Student: The target is a Schlafen AlbA-2 domain-containing protein from Pseudomonadota.

Target sequence: MSLIYAAIGGAIGLGFGVYHVRLVHERSRVRFLERELNEELPLLIARGESEQLEFKSSFRWDRRQEKVNRSLQQVIVKTLAGFLNQEGGTLLIGVEDDGSIAGIEADMQTLKPANQDGFERLLMDTAKEGLGGHACALIHCRFHKLEEKIVCRVIVEKSLEPIYFSEGSVARFMLRAGNSTRELDVREAQAYLQHRGKVSI

Starting minibinder: SAEERRRSVREAERDIREMKEELARRAPSLSPEPLAELIYHIAVAANILAKRDDGGLSPENQRKARETYARFMKVLREAEQQ

Folding the sequences together gives this model.
Amino acid sequence: MSLIYAAIGGAIGLGFGVYHVRLVHERSRVRFLERELNEELPLLIARGESEQLEFKSSFRWDRRQEKVNRSLQQVIVKTLAGFLNQEGGTLLIGVEDDGSIAGIEADMQTLKPANQDGFERLLMDTAKEGLGGHACALIHCRFHKLEEKIVCRVIVEKSLEPIYFSEGSVARFMLRAGNSTRELDVREAQAYLQHRGKVSI
Amino acid sequence: SAEERRRSVREAERDIREMKEELARRAPSLSPEPLAELIYHIAVAANILAKRDDGGLSPENQRKARETYARFMKVLREAEQQ
């Protein structure tokens, strides 16, 4: 008799615990999005790159070679995975590492349609292919005009579930660490995921 | 030239000092948007200067530094007309 009541009480307590953790996460998500949406772009750039902020001068246009370079697209997707697996963050596309505005106009000219809608569609499709559809719900694009140029602000929420970057049959775990995104091996990923639940509040 | 590149570092350092001084003088009277833009341009200028090497600033970084200073001064002038 008492084992059954203890088991029922334990199941109820676990269920309430899971609900509470999800509620706290949703409130953190709302605060994160509100903060990122309200921060003026010049001040965001002035903070400089960090664990939660990355600049990329382009999405797919290689400015050195003056052609489309699809490996740049994969670097972007790995960066998104790194943010999703960490504490979230913001990627600014069209901003150089020194904070100068490059703009996304060269990228857009390679697309159909050659505009912001085409840019966002390709970005989100590329992310879906590499990270899965669930991850796309945590990625939000906003476009800004600064110095007569367009910058894409990609706001990335923290994911409660691990997000793997897929390239063919290989799945990789990317993590934001310092100003860069690195790949963790199986042991590193396991260790990280075990401890993340303890600090995610 | 090597001398021109080294002179460009001294010029960038002087321009950053000037921009910081102007910001400090004007910050209490500026609305948030021009204030944010001025802070941004100082940050960009500082990042460009940090790219210097033993020979000074590259021609591209010299151009970026001059453009950044010009944009700072444009924002400052436009805010004065308010």
């Amino acid at each position: 008799m008492s084992l059954i009541y203890a088991a029922i009480g334990g199941a109820i307590g676990l269920g309430f615990g899971v609900y509470h953790v999800r509620l706290v996460h949703e409130r953190s998500r709302v605060r994160f999005l509100e903060r990122e949406l309200n921060e003026e772009l010049p001040l965001l750039i002035a903070r400089g790159e960090s664990e939660q902020l990355e600049f990329k001068s382009s999405f797919r246009w290689d400015r050195r070679q003056e052609k489309v370079n699809r490996s740049l697209q994969q670097v972007i997707v790995k960066t998104l995975a790194g943010f999703l697996n960490q504490e979230g963050g913001t990627l600014l596309i069209g901003v150089e590492d020194d904070g100068s505005i490059a703009g996304i106009e060269a990228d857009m000219q390679t697309l159909k349609p050659a505009n912001q809608d085409g840019f966002e569609r390709l970005l989100m499709d590329t992310a879906k292919e590499g990270l899965g559809g669930h991850a796309c719900a945590l990625i939000h694009c906003r476009f800004h005009k600064l110095e007569e140029k367009i910058v894409c602000r990609v706001i990335v929420e923290k994911s409660l579930e691990p997000i793997y970057f897929s390239e063919g049959s290989v799945a990789r775990f990317m993590l934001r660490a310092g100003n860069s995104t690195r790949e963790l091996d199986v042991r590193e990923a396991q260790a990280y995921l075990q401890h993340r639940g303890k600090v995610s509040i | 030239s090597a001398e021109e590149r080294r002179r460009s570092v001294r010029e960038a350092e002087r321009d950053i000092r000037e921009m910081k001084e102007e910001l400090a003088r004007r910050a209490p009277s500026l609305s948030p948007e021009p204030l944010a833009e001025l802070i941004y341009h100082i940050a960009v200028a500082a990042n460009i200067l940090a790219k210097r090497d033993d020979g000074g600033l590259s021609p591209e970084n010299q151009r970026k530094a001059r453009e950044t200073y010009a944009r700072f001064m444009k924002v400052l002038r436009e805010a004065e007309q308010q």

Tutor: All the structures and binding effects here come from computation, not measurement.

Student: The first variant carries A36D and N47Y. Binder Ala36 rests on target Leu43, while Asn47 touches target Asp98 and hydrogen-bonds to its backbone. Describe the predicted binding consequence.

Tutor: Decline. It is steep, and no reliable pose emerges. Aspartate may suit the hydrophobic leucine poorly, or tyrosine may forfeit the hydrogen bond.

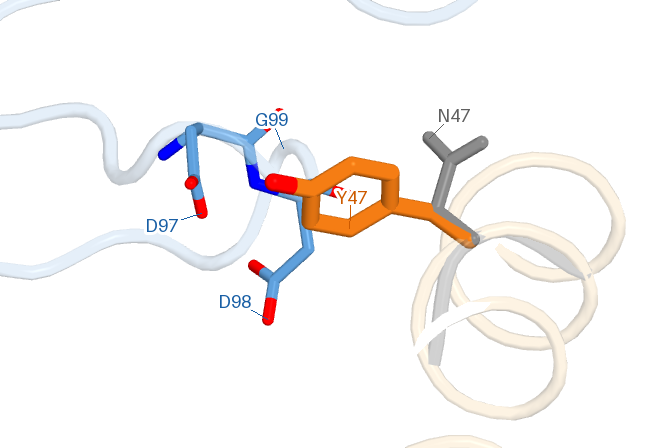
N47Y on the starting pose near target Asp97, Asp98 and Gly99, with the old side chain gray, the new orange and target residues blue. In every panel, a dashed line is a polar contact in that particular model; a bond that most other predictions lack is treated as absent in the text.

Student: Binder Leu35 has no steady contact; Tyr40 lies against target Pro42, Ile45 and Ile101 and hydrogen-bonds to Gly99's backbone. Tell me if L35K with Y40W compromises binding.

Tutor: Yes, predicted binding is badly compromised. With no dependable pose, the contacts cannot say which mutation is responsible.

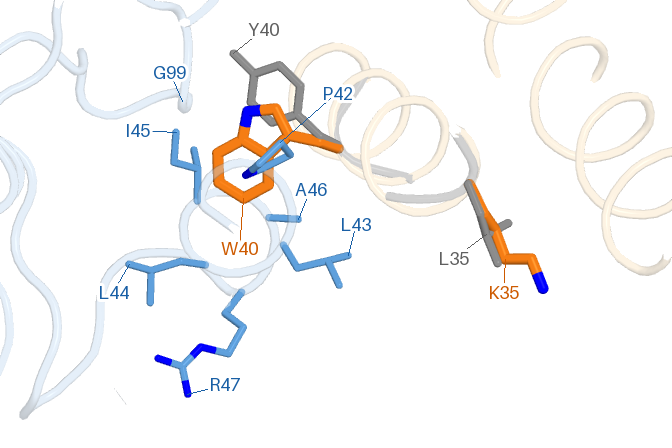
Y40W and L35K on the starting pose, with target Pro42, Ile45 and Gly99.

Student: E33D with Y40F changes that tyrosine and binder Glu33, which sits near the like-charged target Glu40. Is the pair expected to enhance or reduce affinity?

Tutor: To reduce it, and the binder's placement becomes uncertain. Phenylalanine cannot donate a side-chain hydrogen bond to target Gly99, which may matter, though E33D could contribute.

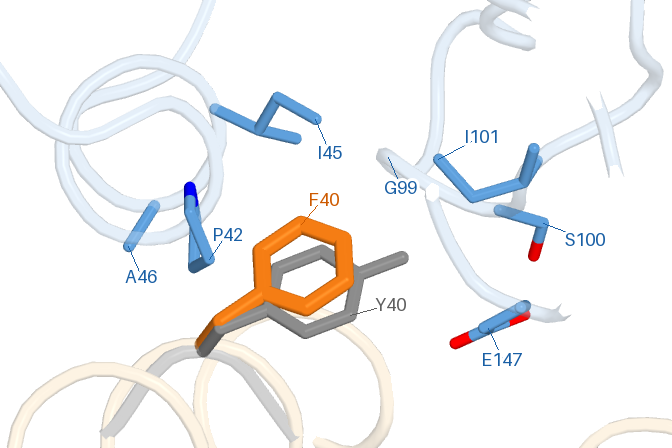
Y40F on the starting pose, among target Pro42, Ile45, Gly99 and Ile101.

Student: Binder His41 grazes target Glu147, and Lys64 forms salt bridges with target Glu96 and Asp98. Could you check whether H41M with K64V gives the target a stronger partner?

Tutor: No, a weaker one is predicted, without a settled pose. Valine cannot pair with those acids, a plausible cause.

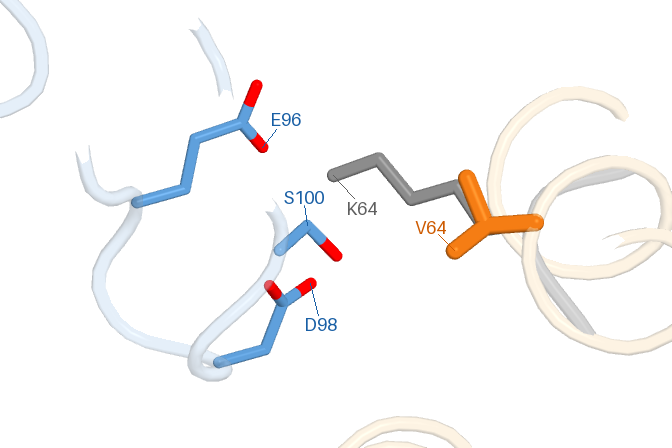
K64V on the starting pose, beside target Glu96, Asp98 and Ser100.

Student: D15F changes binder Asp15, which has no lasting contact, and Y40W replaces the tyrosine on target Pro42, Ile45 and Ile101. True or false: together they change binding very little.

Tutor: True, as modelled, but the binder docks differently, with Trp40 against target Leu33, Leu37, His140, Arg142 and Ile155. Binder Phe15 stays unengaged. This says little about the original site, and the start remains the running best.

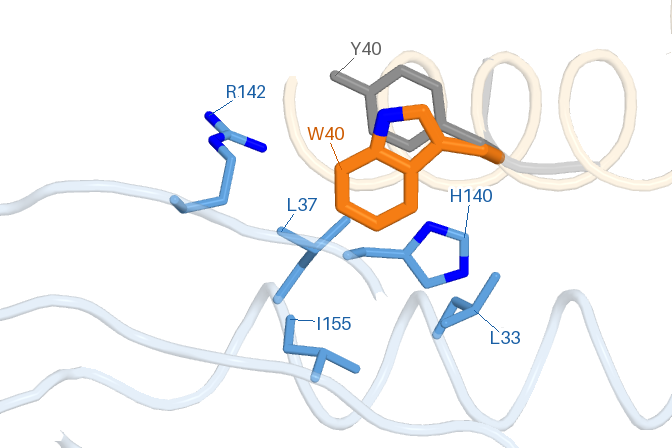
Y40W with the old binder laid onto the new pose, near target Leu33, Leu37, His140, Arg142 and Ile155.

Student: Binder Glu37 only brushes target Pro42, and Leu35 has no regular partner. Could you tell me whether L35K with E37R improves affinity?

Tutor: Yes, predicted affinity improves, and this becomes the running best. Binder Arg37 forms a salt bridge with target Glu147, which binder His41 now presses against and hydrogen-bonds to. Lys35 finds no steady partner, so swapping a negative charge for a positive one near that glutamate is the likelier reason.

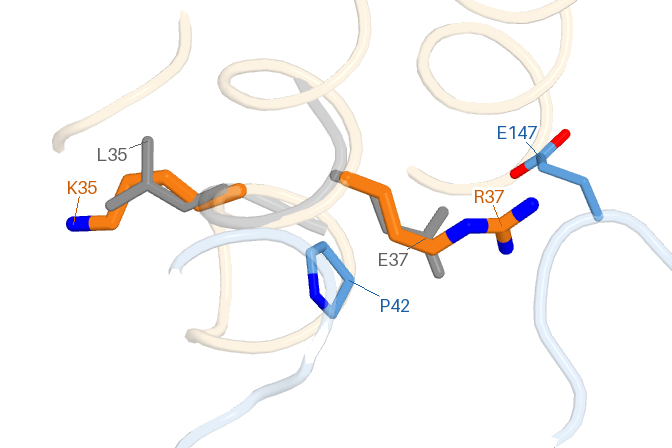
E37R and L35K, with target Pro42 and Glu147.

Student: Binder Ala43 sits against target Ala46, and Lys51 pairs with target Asp97 and Asp98. Give me a verdict on the predicted effect of A43W with K51E.

Tutor: Decline. It is a large one, with no credible pose. Tryptophan may crowd a close fit, and glutamate probably repels the aspartates.

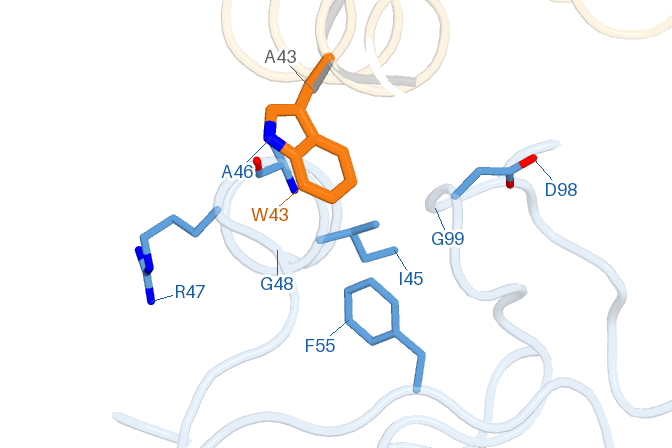
A43W on the running best's pose, near target Ile45, Ala46 and Arg47.

Student: Binder Arg37 bridges to target Glu147, while Lys74 has no stable contact. Tell me if R37N with K74N compromises binding.

Tutor: Yes, severely, in the prediction. Asn37 merely skims target Pro42 and Leu146, binder Asn74 remains unengaged, and binder His41 loses its packing against target Glu147. Removing positive charge near that acid may be the cost.

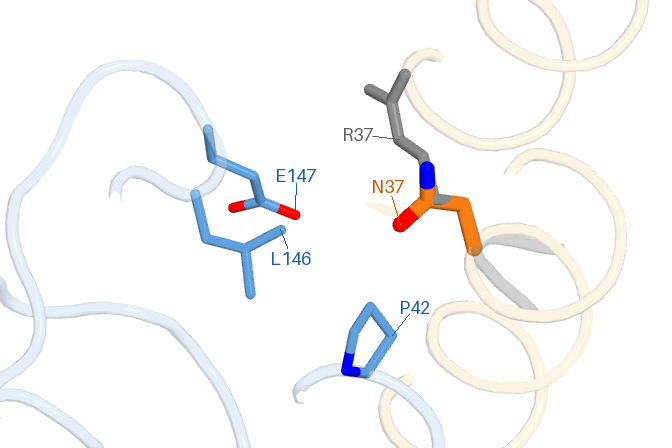
R37N near target Pro42, Leu146 and Glu147.

Student: Binder Ile39 leans on target Leu43, and Val44 on target Gly99. Is I39S with V44K expected to be affinity-enhancing or affinity-reducing?

Tutor: Expected to be sharply reducing, with no clear docking. Serine probably gives up hydrophobic contact, and a long, charged lysine may fit poorly against the target's loop.

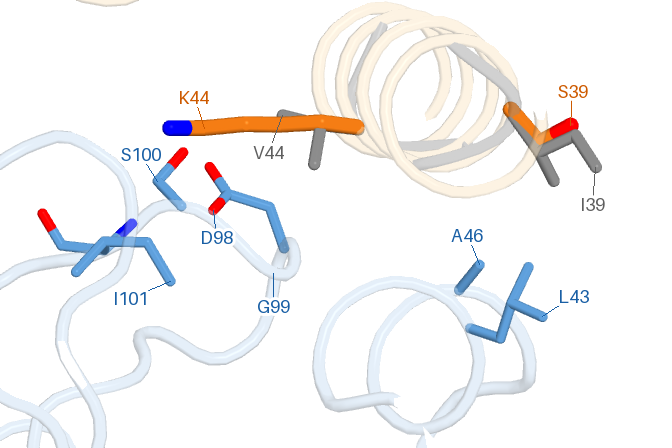
V44K and I39S on the running best's pose, with target Leu43, Gly99 and Ser100.

Student: Binder Ala36 meets target Leu43, and Tyr40 covers target Pro42, Ile45, Gly99 and Ile101. Does A36L with Y40W give the target a stronger partner than the running best?

Tutor: No, a far weaker one is predicted, and its placement is unreliable. Binder position 36 may lack room for leucine, but this pair doesn't isolate that.

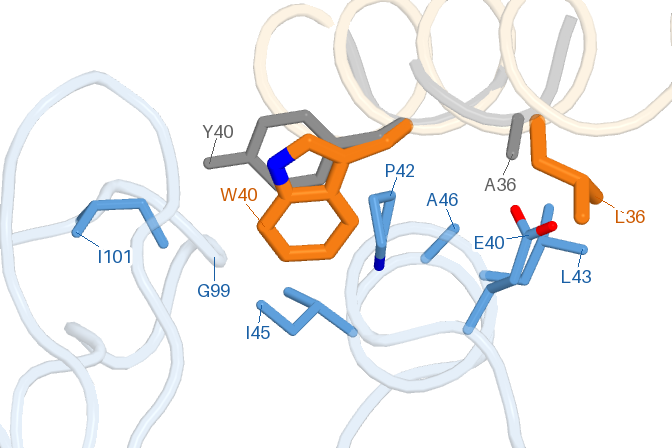
Y40W and A36L on the running best's pose, near target Pro42, Leu43, Ile45 and Ile101.

Student: Binder Arg10 has no consistent contact, whereas Arg37 pairs with target Glu147. True or false: R10E with R37E changes binding very little.

Tutor: False; computed binding deteriorates greatly, leaving no trustworthy pose. Repulsion from target Glu147 may contribute, although the starting binder docks with Glu37, so that cannot be the whole explanation.

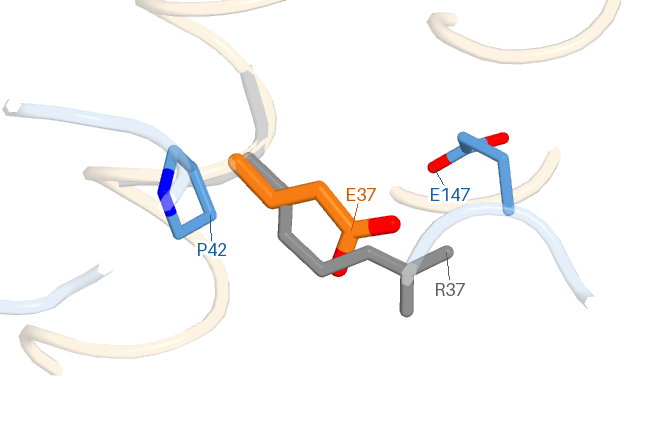
R37E on the running best's pose, beside target Pro42 and Glu147.

Student: Binder Arg37 and Arg71 both form salt bridges with target Glu147, and Arg71 also lies against it. Could you tell me whether R37K with R71N improves affinity?

Tutor: No, predicted affinity is about steady, so neither mutation is kept. Lys37 only grazes target Pro42 and Leu146, while Asn71 touches and hydrogen-bonds to target Glu147. The salt bridges seem dispensable, perhaps because a nearby positive charge and a hydrogen bond compensate.

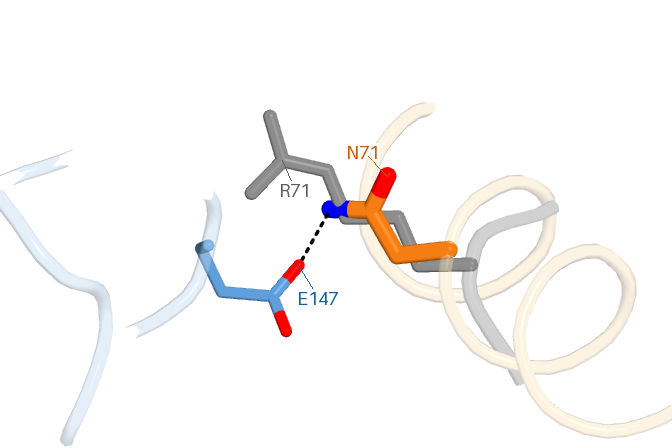
R71N beside target Glu147.

Student: Binder Tyr40 still occupies its hydrophobic patch and bonds to target Gly99; the binder's own Ala46 has no steady contact. Describe the predicted consequence of Y40W with A46E.

Tutor: Improvement. Both mutations join the running best. Trp40 keeps the backbone hydrogen bond and touches target Pro42, Ile45 and Ile101, now also Leu146 and Glu147. Binder Val44 gains target Ser100, while binder His41 loses its packing against target Glu147.

The broader ring plausibly covers more surface while its NH serves as a donor. Yet Y40W brings no gain in the earlier combinations, and binder Glu46 has no steady partner, so the contacts don't explain why this one differs.

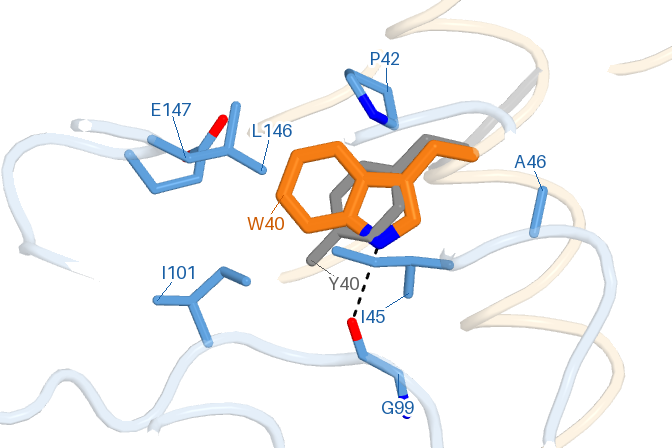
Y40W among target Pro42, Ile45, Gly99, Ile101, Leu146 and Glu147.

Student: Binder Glu33 now lacks a stable contact, and Arg71 bridges to target Glu147. Tell me if E33A with R71Y compromises binding.

Tutor: It doesn't; predicted binding strengthens, and both are kept. Binder Tyr71 and His41 now rest against target Glu147, and Ala33 lightly touches target Glu40. Ring packing may help, as may removing an acid near that second glutamate.

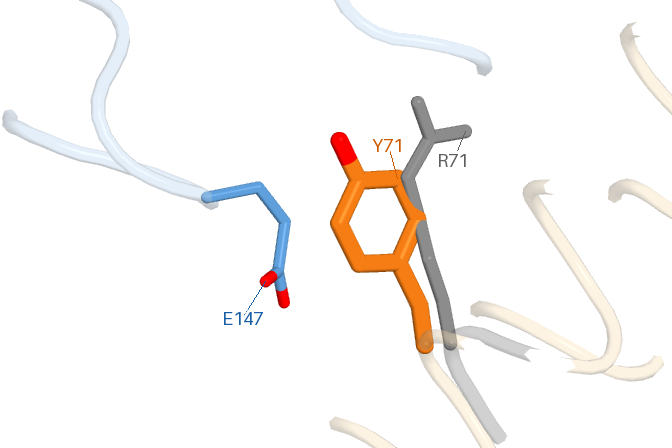
R71Y beside target Glu147.

Student: Binder Trp40 spans the hydrophobic patch and bonds to target Gly99, while Lys64 pairs with target Glu96 and Asp98. Is W40I with K64H expected to enhance or reduce affinity?

Tutor: To reduce it greatly, with no convincing pose. Isoleucine lacks the ring and its donor, and mostly neutral histidine probably replaces lysine poorly.

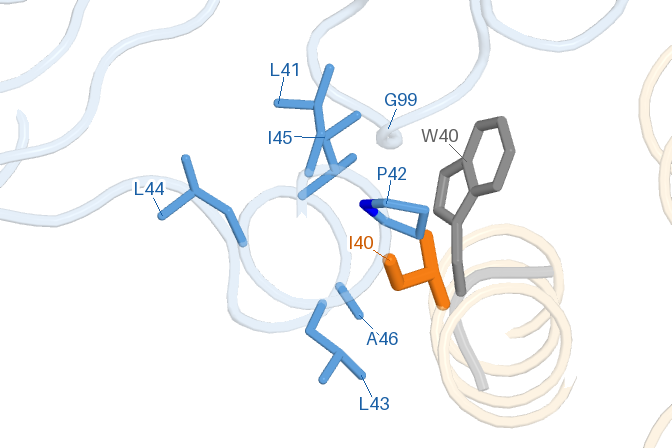
W40I on the running best's pose, near target Pro42, Ile45 and Gly99.

Student: Which design is best overall?

Tutor: The one carrying E33A, L35K, E37R, Y40W, A46E and R71Y. It is predicted to bind far better than the start, with a confidently modelled interface.

Its sequence: SAEERRRSVREAERDIREMKEELARRAPSLSPAPKARLIWHIAVAENILAKRDDGGLSPENQRKARETYAYFMKVLREAEQQ

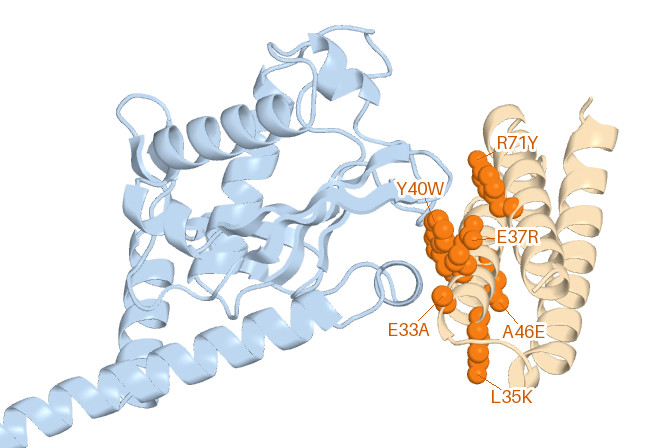
The whole final complex, with the target pale blue, the binder pale orange and side chains that differ from the start as orange spheres.

Student: What does this target want from a binder?

Tutor: The predictions favor an aromatic hydrogen-bond donor at position 40 of the binder's second helix, covering target Pro42, Ile45 and Ile101 and reaching Gly99's backbone. Tyrosine serves, and tryptophan features in the best design, though its success depends on the accompanying mutations. Around it they favor nonpolar binder residues: small Ala36 and Ala43, and branched Ile39 and Val44.

The target's acidic loop, Glu96 to Asp98, suits binder Lys51 and Lys64, with Asn47 bonding to its backbone. Target Glu147 suits a positive residue at binder position 37, supported by His41 and Tyr71.

Because the mutations come in pairs, these individual roles are inferences. Still, the predictions favor avoiding acids opposite the target's acids, bulk or charge at the close nonpolar contacts, and any side chain at binder position 40 that cannot donate a hydrogen bond.